The target is a DUF771 domain-containing protein from Sporolactobacillus.

Target sequence: MPDVQVIVDNQFLAQEVDKVIGQRLSDMGVGTYWTMQRLEYETGHKRDWIKDHILSDPALFREPRPIAKIVKGQWLFRAKGMSEHLDKLFDQL

Starting antibody Fv, with heavy chain (HC) and light chain (LC) each numbered sequentially: VH: EVQLQQSGAELVRAGSSVKMSCKASGYTSTIQFLNWVKQRPGQGLEWIGYINMDAEVAKYNEKFKGKTTLTVDKSSSTAYMQLRSLTSEDSAVYFCARLYISPYGSAFDYWGQGTTLTVSS VL: DIQMTQTTSSLSASLGDRVTISCRASQDIYNYLNWYQQKPDGTVKLLIYYANKLQSGVPSRFSGSGSGTDYSLTISNLEQEDIATYFCQQDYSLPYTFGGGTKLEIK

Predicted complex (target, then binder):
């Protein structure tokens, strides 16, 4: 009479852990800073549109606390400042 | 701390194109927006447009959109302005300038030496 | 577009004089006004920003004033090196626009 064997699918478990981590980060408002990828997600537009309609605005670079800058070759955005900027931009569309 | 060195004077024929340069040196990471300004003799100063040096995206004064193209080479910290379909109205001195942005607005706090363009018929 | 008007195109004064150069905007620009000096050799530098704030390295004999649509640059105790053309410029809205300039000469 064969024994019942319980098999744990490590790939399924890994996928569920990643899903939970992703949901937790989304629930927490995802850090203090956004990447370009997050800005694409939040706007629903790709990098070229973001360059033309967002990064062309000097207001994002106002000293001493710019909303946007490049760190080690990557765009970073202050999440709160960018959200407020996007709200203002939407009101002007 | 920041210096803007522009390319030399140009003498070109009407109908052609020209491309002039503005090379930044010093603390070039402080140059986010590089502007271009036109000055004709007996005329004031006209803002042409600016380019975000990192994003490589430009905005133009509508008056110059069909005339000019702004580009940048990030690796050399050099901005370029191309003027097309040249006429005598394009004969002028062209300046590049850094835009400094603060809570007190913005201003052109560093200027290049200017490039003189003469368009001959 | 916001028009910037400097009604005085040239101005003569003596060394040691106090000189005032005027600039008018076609609408309220909320003190978003800058002053530039262009020397006879063509070099340009920023003197004043936000109507009345002195740029680093600029002598204190330069000052700016005004509000709304009316702005002024004042040079006290005029010196030979102050021979130049002076431009106002608004940064309130795009396109950025300049006044026509006021050329200052020494008698």
């Amino acid at each position: 009479m064969p024994d019942v064997q319980v098999i744990v699918d490590n790939q399924f478990l890994a996928q569920e852990v990643d899903k939970v981590i992703g949901q937790r980060l989304s629930d927490m408002g995802v850090g203090t800073y956004w990447t370009m990828q997050r800005l694409e997600y939040e706007t629903g537009h790709k990098r070229d549109w973001i360059k033309d309609h967002i990064l062309s605005d000097p207001a994002l670079f106002r000293e001493p606390r710019p909303i946007a800058k490049i760190v080690k070759g990557q765009w970073l955005f202050r999440a709160k400042g960018m959200s407020e900027h996007l709200d203002k931009l939407f009101d002007q569309l | 701390e920041v210096q803007l060195q522009q390319s030399g004077a140009e003498l070109v024929r009407a109908g052609s194109s020209v491309k002039m340069s503005c090379k930044a040196s010093g603390y070039t990471s402080t140059i986010q927006f590089l502007n271009w300004v036109k000055q004709r003799p007996g005329q004031g100063l006209e803002w042409i447009g600016y380019i975000n040096m990192d994003a490589e995206v430009a905005k133009y004064n509508e008056k110059f959109k069909g005339k000019t193209t702004l580009t940048v080479d990030k690796s050399s910290s050099t901005a370029y302005m191309q003027l097309r379909s040249l006429t005598s109205e394009d004969s002028a001195v062209y300046f590049c300038a850094r835009l400094y942005i603060s809570p007190y607005g913005s201003a052109f706090d560093y200027w290049g030496q200017g490039t003189t363009l003469t368009v001959s018929s | 577009d916001i028009q910037m008007t400097q009604t005085t195109s040239s101005l003569s004064a003596s060394l040691g004089d106090r000189v005032t150069i005027s600039c008018r905007a076609s609408q309220d620009i909320y003190n978003y006004l800058n002053w530039y000096q262009q020397k006879p050799d063509g070099t340009v530098k920023l003197l004043i920003y936000y109507a009345n704030k002195l740029q680093s390295g600029v002598p204190s004999r330069f000052s700016g004033s005004g509000s709304g649509t009316d702005y002024s640059l004042t040079i006290s105790n005029l010196e030979q090196e102050d021979i130049a053309t002076y431009f106002c410029q608004q940064d309130y809205s795009l396109p950025y626009t300049f006044g026509g300039g006021t050329k200052l000469e020494i008698k």

All structures and binding effects described here are computer predictions, not laboratory measurements.

## Variant 1: HC D54T/L99I/P103T

HC Asp54 rests against the target's Ile70 and Trp75, HC Leu99 against Pro58, and HC Pro103 against Arg62. With these substitutions, the antibody is predicted to bind far less strongly. It no longer settles into a reliable position, and any of the three changes could be responsible.

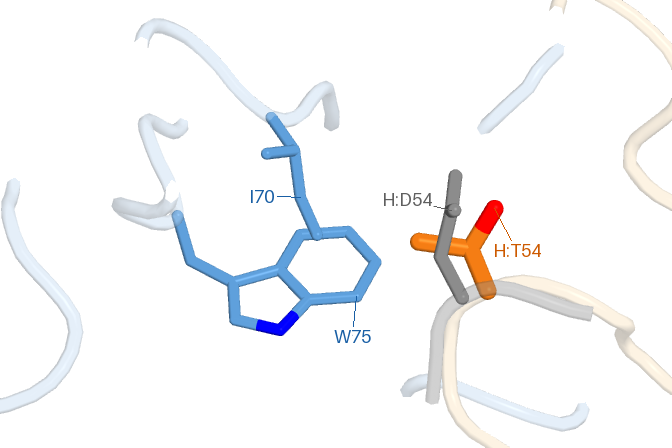
HC D54T beside target Ile70 and Trp75, with the old side chain in gray, the new one in orange and target residues in blue. In every panel, a dashed line is a polar contact in that particular model; the description keeps to bonds found in a majority of the models.

## Variant 2: HC K59Y

HC Lys59, in CDR-H2, lies against target Ser56. Predicted binding with K59Y worsens sharply, and the docking becomes uncertain. A rigid aromatic ring may fit poorly where a flexible, positively charged chain sat.

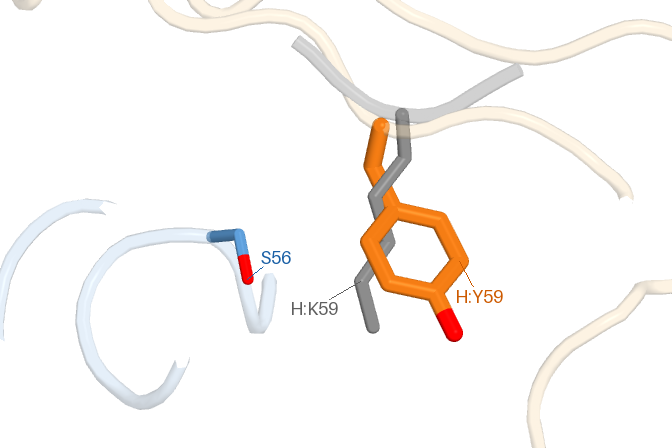
HC K59Y near target Ser56.

## Variant 3: HC I31V

HC Ile31, in CDR-H1, makes no consistent contact with the target. Following I31V, predicted binding is enhanced, and this becomes the working design. Valine makes no consistent contact here either, so the contacts do not explain the gain.

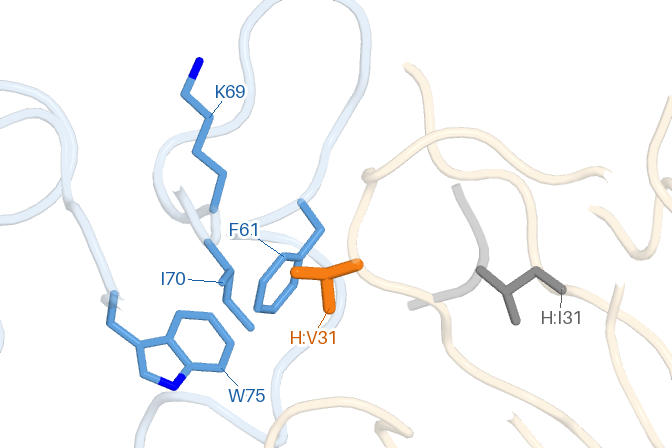
HC I31V near target Phe61, Lys69, Ile70 and Trp75, with the old binder overlaid on the new pose.

## Variant 4: HC V31A/K59L/Y100T

HC Val31 has no regular partner, while HC Lys59 meets target Ser56 and HC Tyr100 meets Glu63. For this variant, the computed affinity declines steeply. No dependable complex emerges. Losing Lys59 is a suspect, given K59Y, but the other substitutions may matter too.

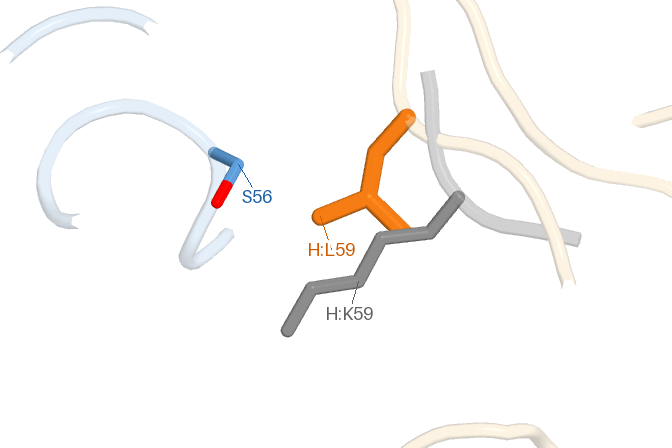
HC K59L near target Ser56.

## Variant 5: HC V31P/D54P

Prolines replace HC Val31, still without a stable contact, and HC Asp54, which touches the target's strand residues Ile70 and Trp75. V31P/D54P leaves the predicted hold looser than the working design's. Pro31 finds no partner, and Pro54 keeps Trp75 but loses Ile70. That loss could contribute, as could proline's constraint on either loop.

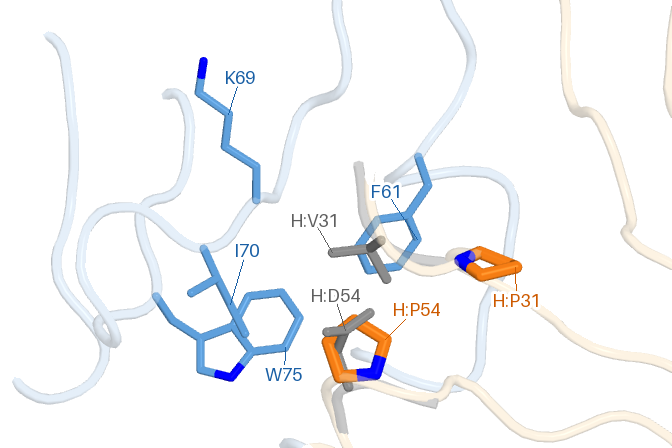
HC V31P/D54P near target Phe61, Lys69, Ile70 and Trp75.

## Variant 6: HC P103R/S106N

In CDR-H3, Pro103 leans on target Arg62, and Ser106 has no lasting contact. Edited this way, the antibody is expected to bind more strongly, and both substitutions enter the working design.

HC Arg103 only grazes Arg62 and Glu63, and HC Asn106 only grazes Pro58, but the unchanged HC Ile101 now reaches Phe61. The benefit may be indirect, with the loop settling so that Ile101 covers more hydrophobic surface. Neither substitution can be credited alone.

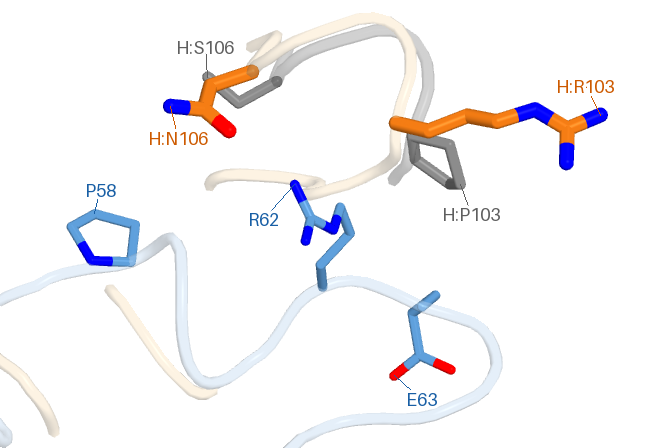
HC P103R/S106N near target Pro58, Arg62 and Glu63.

## Variant 7: HC R103K

HC Arg103 brushes the target's loop residues Arg62 and Glu63. Predicted binding with R103K holds about level, and the working design keeps arginine. Lysine brushes the same residues, suggesting that either long, positive side chain will do.

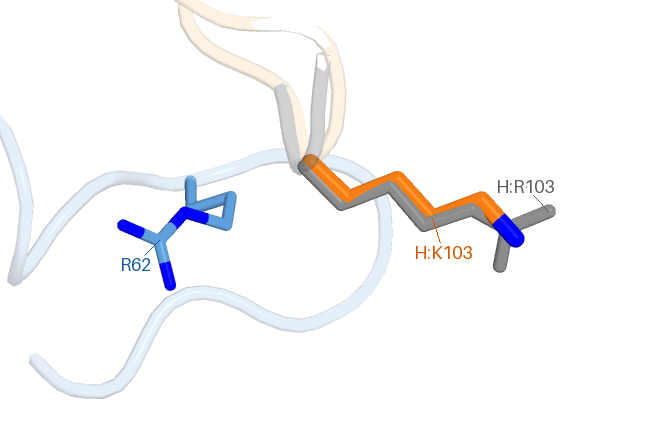
HC R103K near target Arg62.

## Variant 8: HC N52E

HC Asn52 hydrogen-bonds to the backbone of target Leu55. Following N52E, modelled binding is greatly reduced, with no well-defined placement on the target. Glutamate is longer, negatively charged and normally unable to donate a hydrogen bond, so it probably cannot take over asparagine's role against this helix.

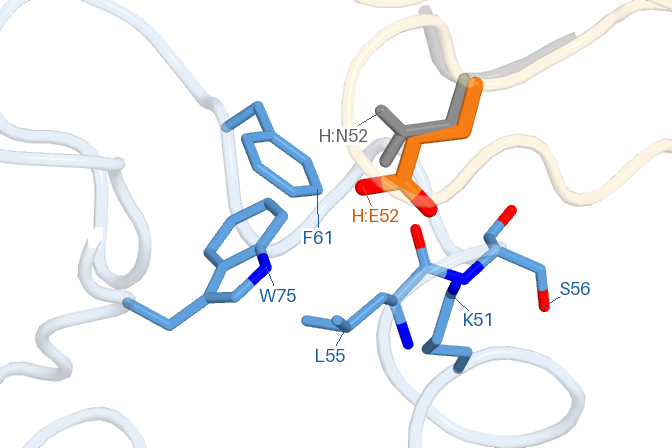
HC N52E near target Lys51, Leu55, Ser56, Phe61 and Trp75, with the variant overlaid on the earlier design's pose.

## Variant 9: HC V57A/K59R/S102H

HC Val57 nestles against target Lys51, Asp52 and Ser56, HC Lys59 touches Ser56, and HC Ser102 skims Arg62 and Glu63. For this variant, the predicted affinity declines.

HC Ala57 retains only Lys51. HC Arg59 hydrogen-bonds to Ser56 and reaches Asp57, while HC His102 forms a backbone hydrogen bond with Arg62. HC Val31 picks up Phe61, Ile70 and Trp75, but HC Gln32 loses Phe61, and HC Ile101 loses its backbone bond to Glu63. The new contacts apparently do not repay the lost packing and backbone pairing.

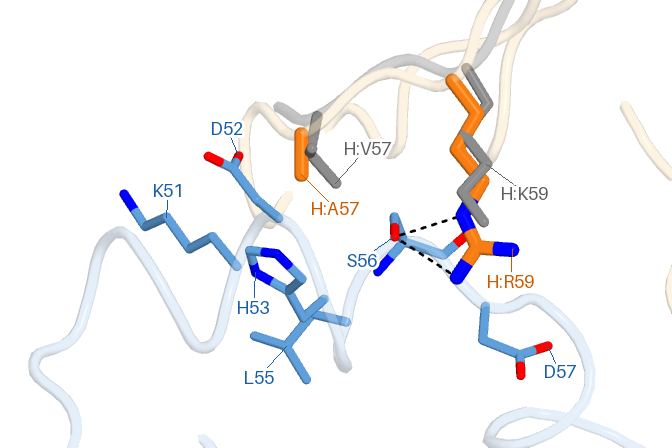
HC V57A/K59R near target Lys51, Asp52, His53, Leu55, Ser56 and Asp57.

## Variant 10: HC F33N/L99F/Y100K

HC Phe33 covers target Ser56, Pro58 and Phe61, HC Leu99 also touches Pro58, and HC Tyr100 lies against Glu63. These substitutions leave the predicted hold far looser, and the binding geometry is unresolved. Removing one ring and adding another around Pro58 may spoil the fit. Lysine's potential attraction to Glu63 does not rescue the combination.

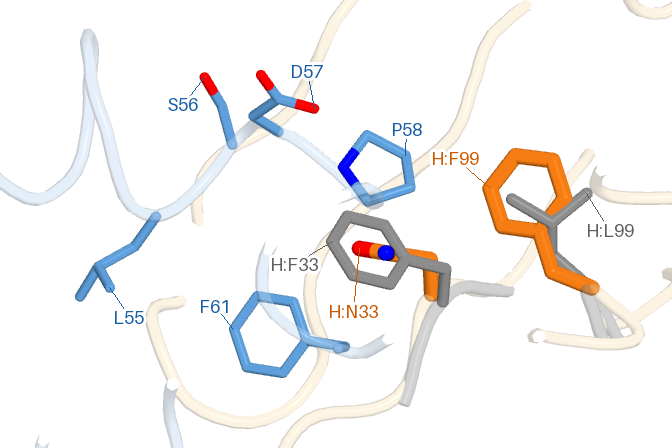
HC F33N/L99F near target Leu55, Ser56, Asp57, Pro58 and Phe61, with the variant overlaid on the earlier design's pose.

## Variant 11: HC T30G/Y100W and LC Y32R

HC Tyr100 rests on target Glu63, whereas neither HC Thr30 nor LC Tyr32 regularly touches the target. With these substitutions, the antibody is predicted to bind more strongly, and the working design takes all three.

HC Trp100 hydrogen-bonds to Glu63, a pairing that suits its indole NH. HC Gly30 makes no stable contact but may let CDR-H1 shift: HC Val31 now sits against Phe61, Ile70 and Trp75, while HC Gln32 leaves Phe61. LC Arg32 lands near the like-charged Arg62, so it could be a tolerated cost. The individual contributions remain unknown.

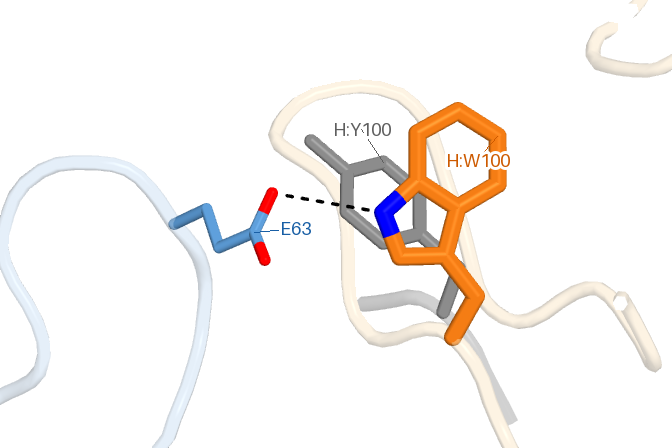
HC Y100W beside target Glu63.

## Variant 12: HC V31I/Y50T

HC Val31 now touches target Phe61, Ile70 and Trp75. HC Tyr50 hydrogen-bonds to the Ser56 backbone and rests on Pro58. Computed binding with V31I/Y50T worsens greatly.

Ile31 keeps valine's partners, but Thr50 loses tyrosine's. HC Phe33 also loses a contact with Asp57, HC Asp54 loses Trp75, and HC Trp100 loses its bond to Glu63. Threonine's short reach is the likelier cause, although isoleucine already fared worse than valine at position 31.

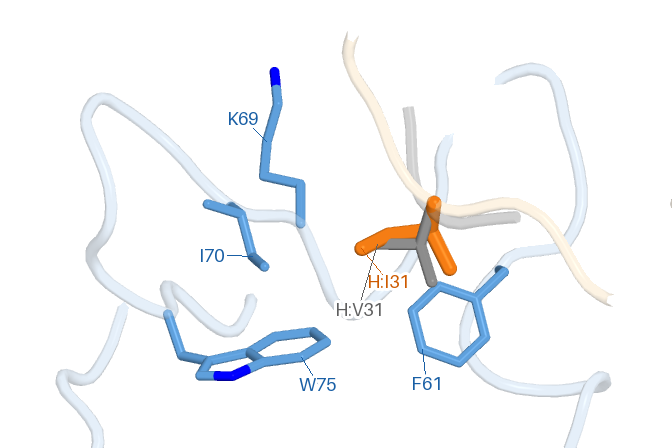
HC V31I near target Phe61, Lys69, Ile70 and Trp75.

## Variant 13: HC V31F/D54F/S102Q

HC Val31 and Asp54 share target Ile70 and Trp75, with Val31 also touching Phe61. HC Ser102 has a backbone hydrogen bond with Arg62. Following these substitutions, predicted binding is sharply reduced.

HC Phe54 keeps Ile70 and Trp75, but HC Phe31 loses its footing, and HC Gln102 merely skims Arg62 and Glu63. The bonds from HC Gly105 and Asn106 to Arg62 disappear, as does HC Phe33's contact with Asp57. Two large rings may crowd one patch, or glutamine may unsettle CDR-H3.

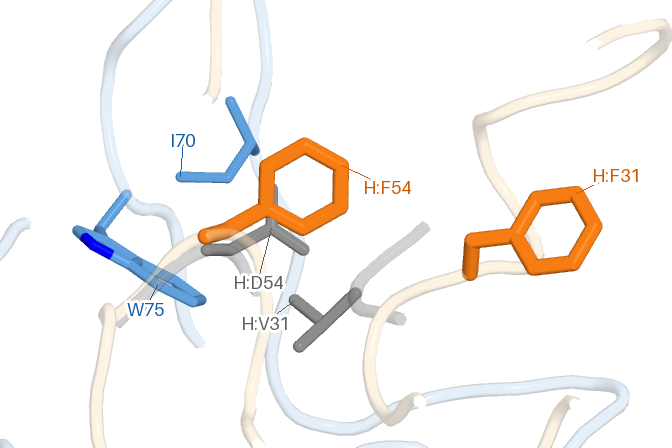
HC V31F/D54F near target Ile70 and Trp75, with the old binder overlaid on the new pose.

## Variant 14: HC V31I/N106H and LC Y96R

HC Val31 contacts target Phe61, Ile70 and Trp75, HC Asn106 hydrogen-bonds to Arg62, and LC Tyr96 lightly touches Pro58. For this variant, the expected affinity declines severely, and no clear binding arrangement is found. Histidine may disrupt the Arg62 bond, and arginine may sit poorly beside nonpolar Pro58, but neither effect can be separated from V31I.

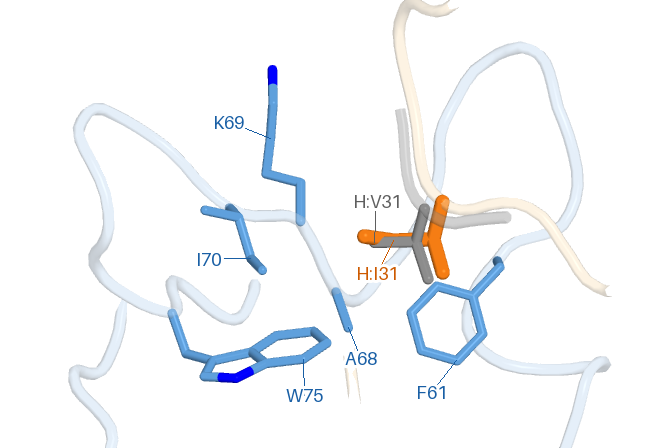
HC V31I near target Phe61, Ala68, Lys69, Ile70 and Trp75.

## Variant 15: HC F33N

HC Phe33 spans target Ser56, Asp57, Pro58 and Phe61. F33N leaves the predicted hold far looser than the working design's, without a trustworthy docking position. Small, polar asparagine probably cannot replace the ring's broad contact with Pro58 and Phe61. This substitution alone could also account for variant 10.

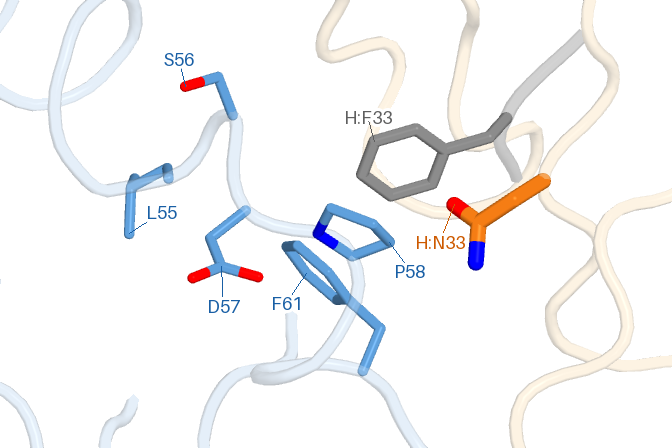
HC F33N near target Leu55, Ser56, Asp57, Pro58 and Phe61.

## What this target wants

The best design is variant 11, carrying HC T30G/I31V/Y100W/P103R/S106N and LC Y32R. It is predicted to bind far better than the starting antibody, with a confidently modelled interface.

Final sequence: VH: EVQLQQSGAELVRAGSSVKMSCKASGYTSGVQFLNWVKQRPGQGLEWIGYINMDAEVAKYNEKFKGKTTLTVDKSSSTAYMQLRSLTSEDSAVYFCARLWISRYGNAFDYWGQGTTLTVSS VL: DIQMTQTTSSLSASLGDRVTISCRASQDIYNRLNWYQQKPDGTVKLLIYYANKLQSGVPSRFSGSGSGTDYSLTISNLEQEDIATYFCQQDYSLPYTFGGGTKLEIK

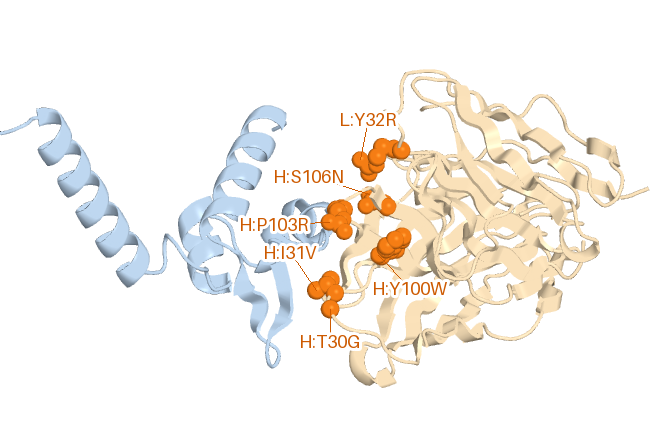
The final complex, with the target in pale blue, the binder in pale orange and side chains that differ from the start as orange spheres.

The predictions favor hydrophobic cover over target Pro58 and Phe61, supplied by aromatic HC Phe33 and Tyr50 and aliphatic Leu99 and Ile101. Compact HC Val31 bridges Phe61, Ile70 and Trp75, with HC Asp54 and Ala55 alongside.

Along target Lys51 to Ser56, they favor backbone hydrogen bonds from HC Asn52 and Tyr50, valine's bulk at HC 57, and flexible lysine at HC 59. At Arg62 and Glu63, they favor a CDR-H3 that bonds through its backbone at positions 101, 102, 103 and 105, and through hydrogen-bonding side chains such as Trp100 and Asn106. Arginine and lysine serve about equally at HC 103.

The clearest substitutions to avoid are HC F33N, N52E and K59Y, each predicted to be very costly alone. Combined substitutions also caution, less directly, against shortening HC Tyr50 or Val57 and against proline or large rings at HC 31 and 54.